The target is an HTH arsR-type domain-containing protein.

Target sequence: MNNSDEVFEALAACFRVLSEPTRLKIMHAVCEKEMSVSQIVEELGATQTNISRHLGLMHRGGVLLRRKQGSQVYYRLADAAMADICRSVCSRIAGQLDARQPLRGALMKLMPRKRAAARPAPSRAAR

Starting nanobody, numbered sequentially along the chain: QVQLQESGGGLVQAGGSLRLSCAASGNSYSSRSMGWYRQAPGKEREFVAAITYYDVTKYADSVKGRFTISRDNAKNTVYLQMNSLKPEDTAVYYCASYYKEYWGQGTQVTVSS

Structure prediction before any mutation:
Amino acid sequence: MNNSDEVFEALAACFRVLSEPTRLKIMHAVCEKEMSVSQIVEELGATQTNISRHLGLMHRGGVLLRRKQGSQVYYRLADAAMADICRSVCSRIAGQLDARQPLRGALMKLMPRKRAAARPAPSRAAR
Amino acid sequence: QVQLQESGGGLVQAGGSLRLSCAASGNSYSSRSMGWYRQAPGKEREFVAAITYYDVTKYADSVKGRFTISRDNAKNTVYLQMNSLKPEDTAVYYCASYYKEYWGQGTQVTVSS
Repeated sequence: MNNSDEVFEALAACFRVLSEPTRLKIMHAVCEKEMSVSQIVEELGATQTNISRHLGLMHRGGVLLRRKQGSQVYYRLADAAMADICRSVCSRIAGQLDARQPLRGALMKLMPRKRAAARPAPSRAAR
Repeated sequence: QVQLQESGGGLVQAGGSLRLSCAASGNSYSSRSMGWYRQAPGKEREFVAAITYYDVTKYADSVKGRFTISRDNAKNTVYLQMNSLKPEDTAVYYCASYYKEYWGQGTQVTVSS
């Protein structure tokens, strides 16, 4: 396997974390607020076993950070990189849909807010 | 923060129907899960129904099959469709946000026999 193949395998592995609806919902749910496993289970309505499996995959994949406090385990988004990728894809899909389609409105409401608060004096002209 | 405004309460005969609405305003993550609670005179406030942002629903046993909770994320509004109403459903109905940090003012539902 040459260096080019290794890079593309690493890129593919990164996108595999995103290619699952439950993991996309988890990422959306935690994008602005840290959540415990039980809170994520309640919000998504899945089993704890299923959610824990997805959380493990996302943690190993570098998408989520894990924190233990007492008997609870909490997850938060490690950084905005994956959310930014998903936001870009949602924006493209919405731009391709007829404005009257219900899916377009739903996609626009679901897109995570862009994280800009950590940048010193971010340029508002950078549209 | 989150402001909740309920509407749709009133007087209805047993067996009838009402639809409650709860409009959420404000820039708040707490609007992701919404619920309805009720309090009859002399009783403790009790859970009625909840819906998460991802459309997962939960109902109290006393209303299951008769009440339906739904939401319109575009309008930030949650609805409670109440069918086959009984006199024991008479109460003040409250809308509440996730974590119950925010409550509406309540709307009276009166079911006459």

All structures and outcomes here are computed predictions, and none has been tested at the bench.

Carrying R32->T, the binder is predicted to interact with the target more weakly than the starting nanobody, our first template. The binder's R32, in CDR1, hydrogen bonds to the backbone of target A29. Threonine is probably too short to reach it, and the design finds no reliable placement on the target. We keep the arginine.

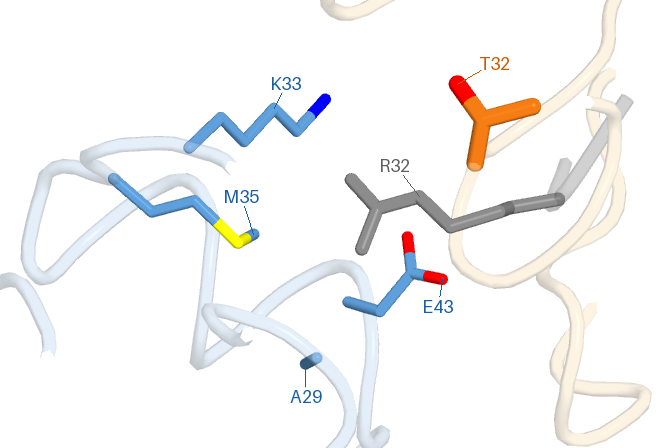
R32->T beside target A29, K33, M35 and E43, with the old side chain in gray, the new one in orange and target residues in blue. Here and below, any dashes link polar atoms that lie close in one sampled model; a bond that most other predictions lack is treated as absent in the text.

Looking at Y54->M, the predicted verdict on binding is unfavorable. In the template, this CDR2 tyrosine nestles among target K25, H28, A29, E43 and L44, hydrogen bonding to H28 and to the backbones of K25 and A29. Flexible methionine offers neither a ring nor a hydroxyl, which may be why no convincing complex emerges. Y54 stays.

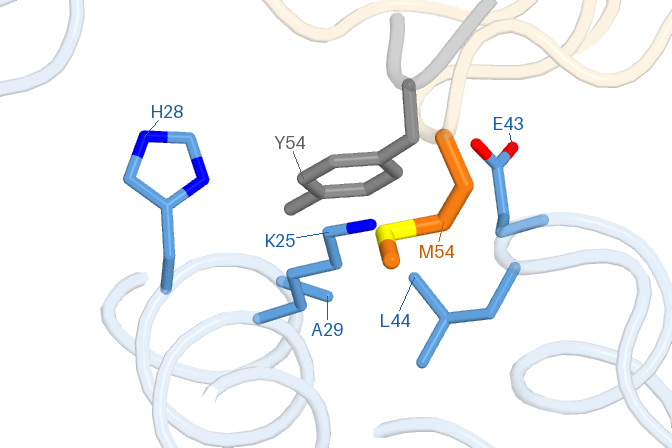
Y54->M laid onto the template's pose, among target K25, H28, A29, E43 and L44.

For S33->R, the computed call is improved binding. The CDR1 serine hydrogen bonds to target E43, and arginine turns that link into a salt bridge, a plausible gain against an acidic patch. The binder also shifts: its R32 bonds to the backbone of target H28 and its A74 backbone to target K109, while its Y99 lets go of target K33 and Q39. This design becomes the template.

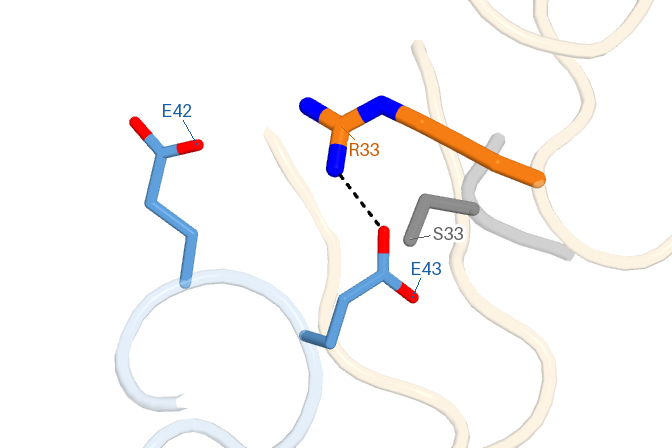
S33->R beside target E42 and E43.

Together, S30->G and E101->Q leave the binder about as potent as before in predicted binding. Neither position, in CDR1 and CDR3 respectively, holds a steady contact with the target before or after, which may explain the tolerance even though the pose moves. Neither change is carried forward.

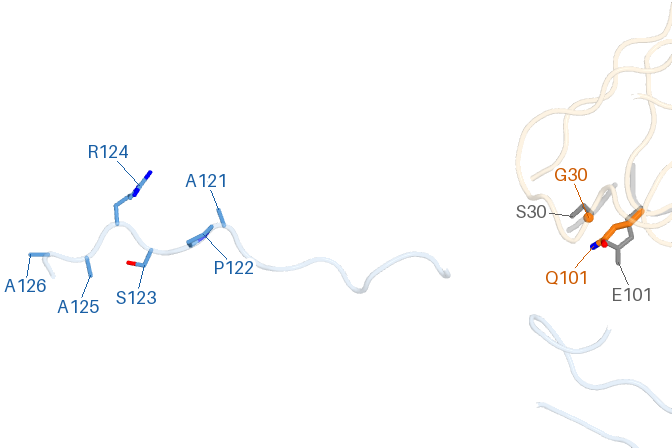
S30->G and E101->Q, with target residues A121 through A126.

With Y98->P and Y99->R in CDR3, the binder forms a weaker modelled interaction than the template does. Neither tyrosine consistently touches the target in this template, but the new arginine lands near target K33, where the positive charges may repel. Proline makes no lasting contact and could distort the loop. Either change might be responsible, and both are dropped.

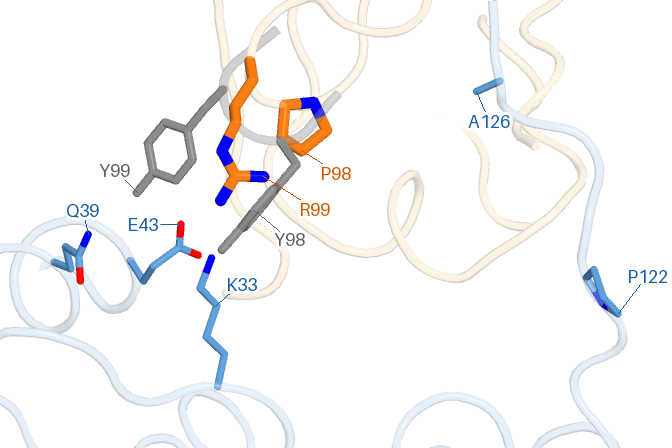
Y98->P and Y99->R, with target K33, Q39, E43, P122 and A126.

The predicted verdict on Y54->F is strongly unfavorable. Phenylalanine keeps the ring that lies against target K25, H28, A29, E43 and L44, yet the binder no longer settles into a dependable pose. Only the hydroxyl is missing, which suggests that the tyrosine's hydrogen bonds to target H28 and the A29 backbone help anchor the interface. The template stands.

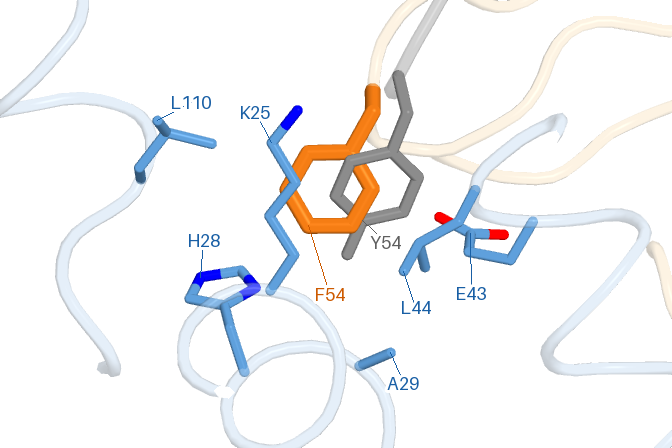
Y54->F among target K25, H28, A29, E43, L44 and L110.

For Y54->N with E101->W, the prediction is greatly weakened binding, and the complex cannot be modelled with confidence. Asparagine can hydrogen bond, but it lacks the reach and broad face that tyrosine presents to the target's helices. That fits the earlier changes at binder position 54, although tryptophan, replacing a glutamate with no steady contact, may contribute. Both are discarded.

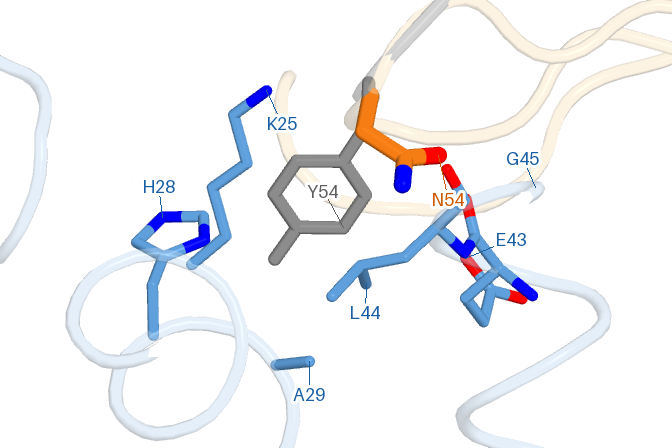
Y54->N laid onto the template's pose, near target K25, H28, A29, E43, L44 and G45.

T57->I renders the binder more potent in predicted binding. This CDR2 position has no stable target contact with either side chain, so the benefit is probably indirect, perhaps through how the loop sits. In the shifted pose, binder S28 hydrogen bonds to target E32, and the binder's Y53 backbone to target E43. Binder R33 trades its salt bridge with target E43 for contact with neighboring E42, and binder Y53 leaves target L110. This is the new template.

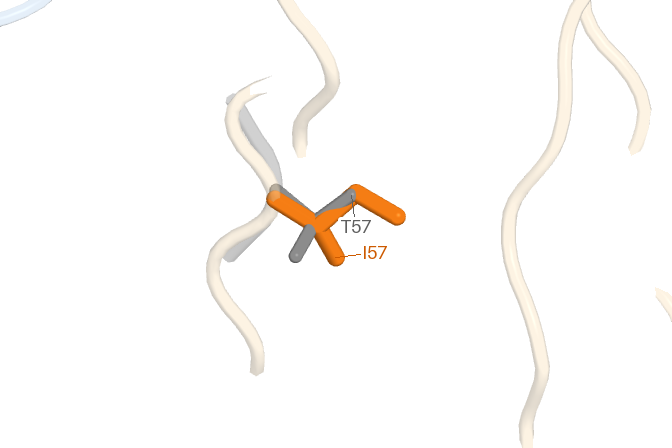
T57->I, with no target residue close enough to draw.

Carrying both R32->T and Y54->F, the binder is expected to hold the target more weakly than the template does. Threonine loses the hydrogen bond to the backbone of target H28 and only grazes E43. Phenylalanine still rests against target K25, E43 and L44, but gives up H28, A29 and the tyrosine's hydrogen bonds. Both changes seem to loosen the grip on the same helix, and neither is kept.

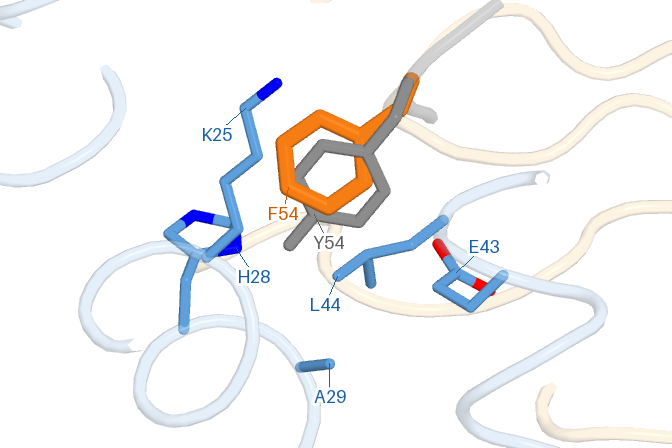
Y54->F with target K25, H28, A29, E43 and L44.

Looking at R32->T alone on this template, the computed verdict is strongly unfavorable. Again, a backbone hydrogen bond to target H28 gives way to a faint touch on E43, and binder Y99 slips off that glutamate as the pose moves. The contacts do not explain why this change costs more alone than paired with Y54->F. R32 remains.

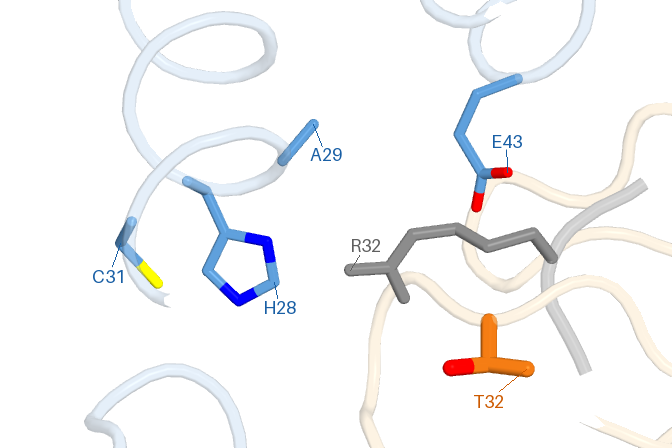
R32->T near target H28, A29, C31 and E43.

For Y53->D with Y98->R, the call is weaker predicted binding. In CDR2, aspartate touches target L110 but loses the tyrosine's contact with H28 and its backbone bond to E43. In CDR3, arginine leaves target K33 for M35 and a salt bridge with E43. That bridge apparently cannot offset the losses, which include binder S28's bond to target E32 and binder Y99's contacts with target M35 and E43. The template is unchanged.

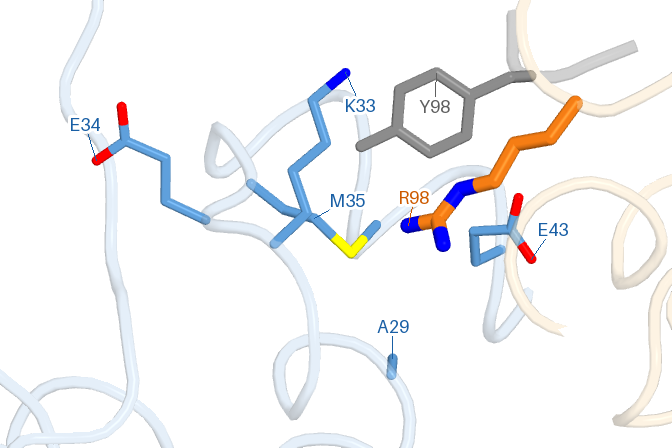
Y98->R with target A29, K33, E34, M35 and E43.

T52->P and Y53->F together make the binder far less potent in the prediction, with no trustworthy pose. In the template, both CDR2 residues hydrogen bond with target E43, and binder Y53 also leans on target H28. Proline removes threonine's hydroxyl and constrains the backbone, making it a reasonable suspect, but this design cannot separate the changes. We take neither forward.

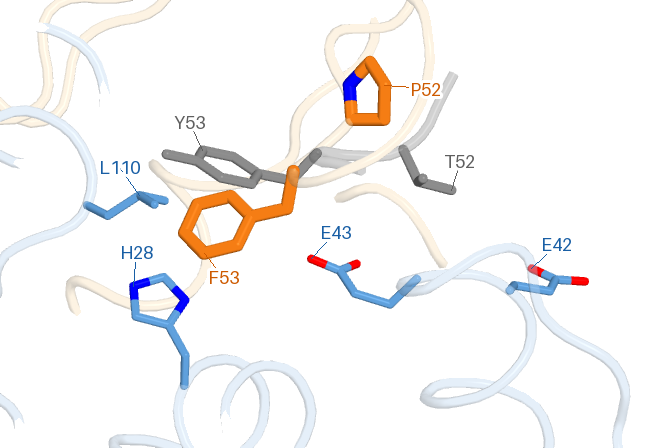
T52->P and Y53->F near target H28, E42, E43 and L110.

With Y53->F and Y98->F, the binder forms a stronger predicted interaction than the template does. Its F53 retains the contact with target H28 and the backbone bond to E43 while adding L110. Its F98 keeps target K33 and adds M35. Both new partners are hydrophobic, so shedding the hydroxyls may suit them, though neither change can be credited alone. Binder R32 and Y99 also gain contacts with target E43. This design becomes the template.

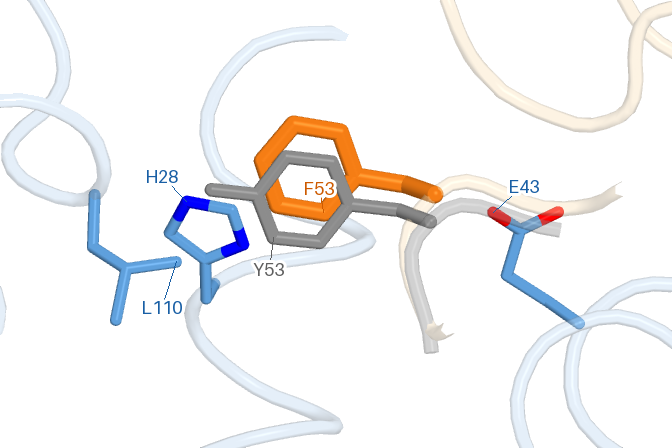
Y53->F beside target H28, E43 and L110.

On the updated template, the predicted verdict for R32->T is strongly unfavorable. Arginine here hydrogen bonds to the backbones of target H28 and A29, whereas threonine merely brushes A29 and E43. Binder S28 and Y29 also lose their holds on target E32 and K33, respectively, suggesting that the long side chain helps seat CDR1. We retain it.

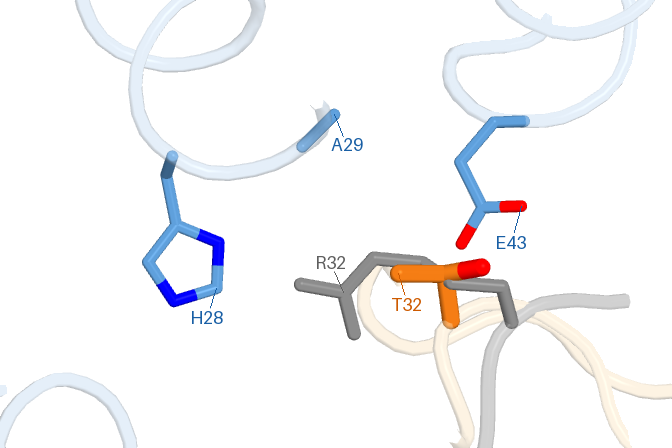
R32->T with target H28, A29 and E43.

For S31->I, the computed call is much weaker binding. Neither side chain at this CDR1 position steadily contacts the target, yet target E43 loses its contact with binder R32 and its bonds to the backbones of binder R33 and F53. A bulky, branched residue may disturb the loop's shape. Serine stays.

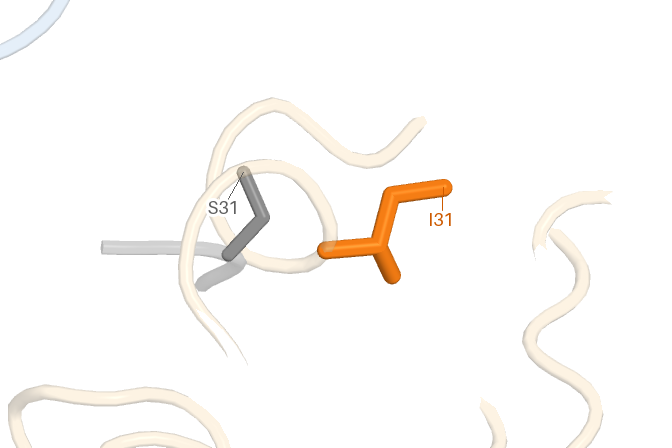
S31->I, with no target residue near enough to show.

Y99->R renders the binder far less potent in modelled binding. The CDR3 tyrosine now spreads across target M35, Q39, E42 and E43, hydrogen bonding with Q39 and E43. Arginine keeps only a contact with Q39, and as the binder shifts, CDR1 loses contacts with target A29, E32 and K33. Despite the acidic neighbors, a ring and hydroxyl appear to fit better than a positive charge, so the change is dropped.

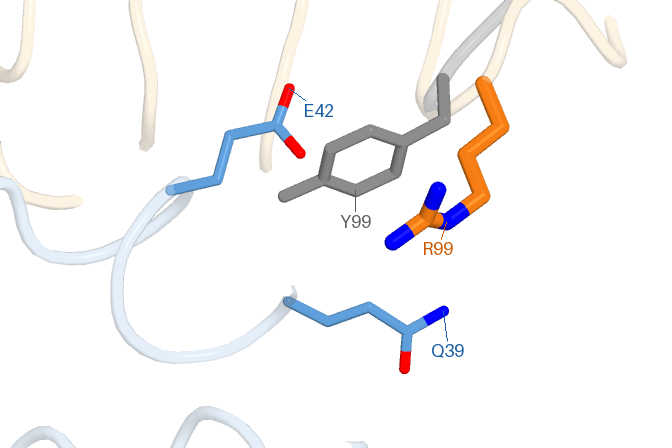
Y99->R with the template laid onto the new pose, beside target Q39 and E42.

The best design overall carries S33->R, Y53->F, T57->I and Y98->F. It is predicted to bind far better than the starting nanobody, with moderate confidence in the modelled interface.

Final sequence: QVQLQESGGGLVQAGGSLRLSCAASGNSYSSRRMGWYRQAPGKEREFVAAITFYDVIKYADSVKGRFTISRDNAKNTVYLQMNSLKPEDTAVYYCASFYKEYWGQGTQVTVSS

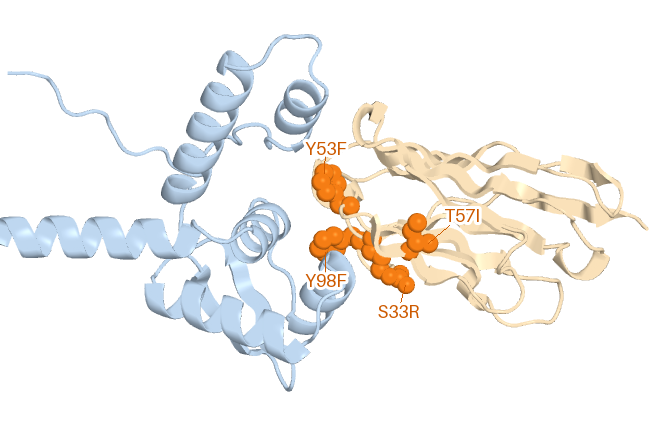
The final complex, with the target in pale blue, the binder in pale orange and side chains that differ from the start as orange spheres.

The predictions favor a binder that grips the target's helical backbone around H28 and A29 while surrounding target E43. On the binder, that means a long arginine at 32 and a tyrosine, hydroxyl included, at 54, with T52 and Y99 hydrogen bonding to the target glutamate. Arginine at binder position 33 suits the acidic patch and ends up in a salt bridge with target E42. Phenylalanines at binder positions 53 and 98 are favored as a pair, reaching target L110 and M35, while a small serine at 31 and an isoleucine at 57 seem to help indirectly.

The same predictions argue against shortening binder R32, replacing Y54 or adding bulk at 31. Designs with proline at 52 or 98, or aspartate at 53, also fare worse, though each comes with another change. Nearby target glutamates are not reason enough to add arginine: at binder positions 98 and 99, the predictions favor aromatic rings.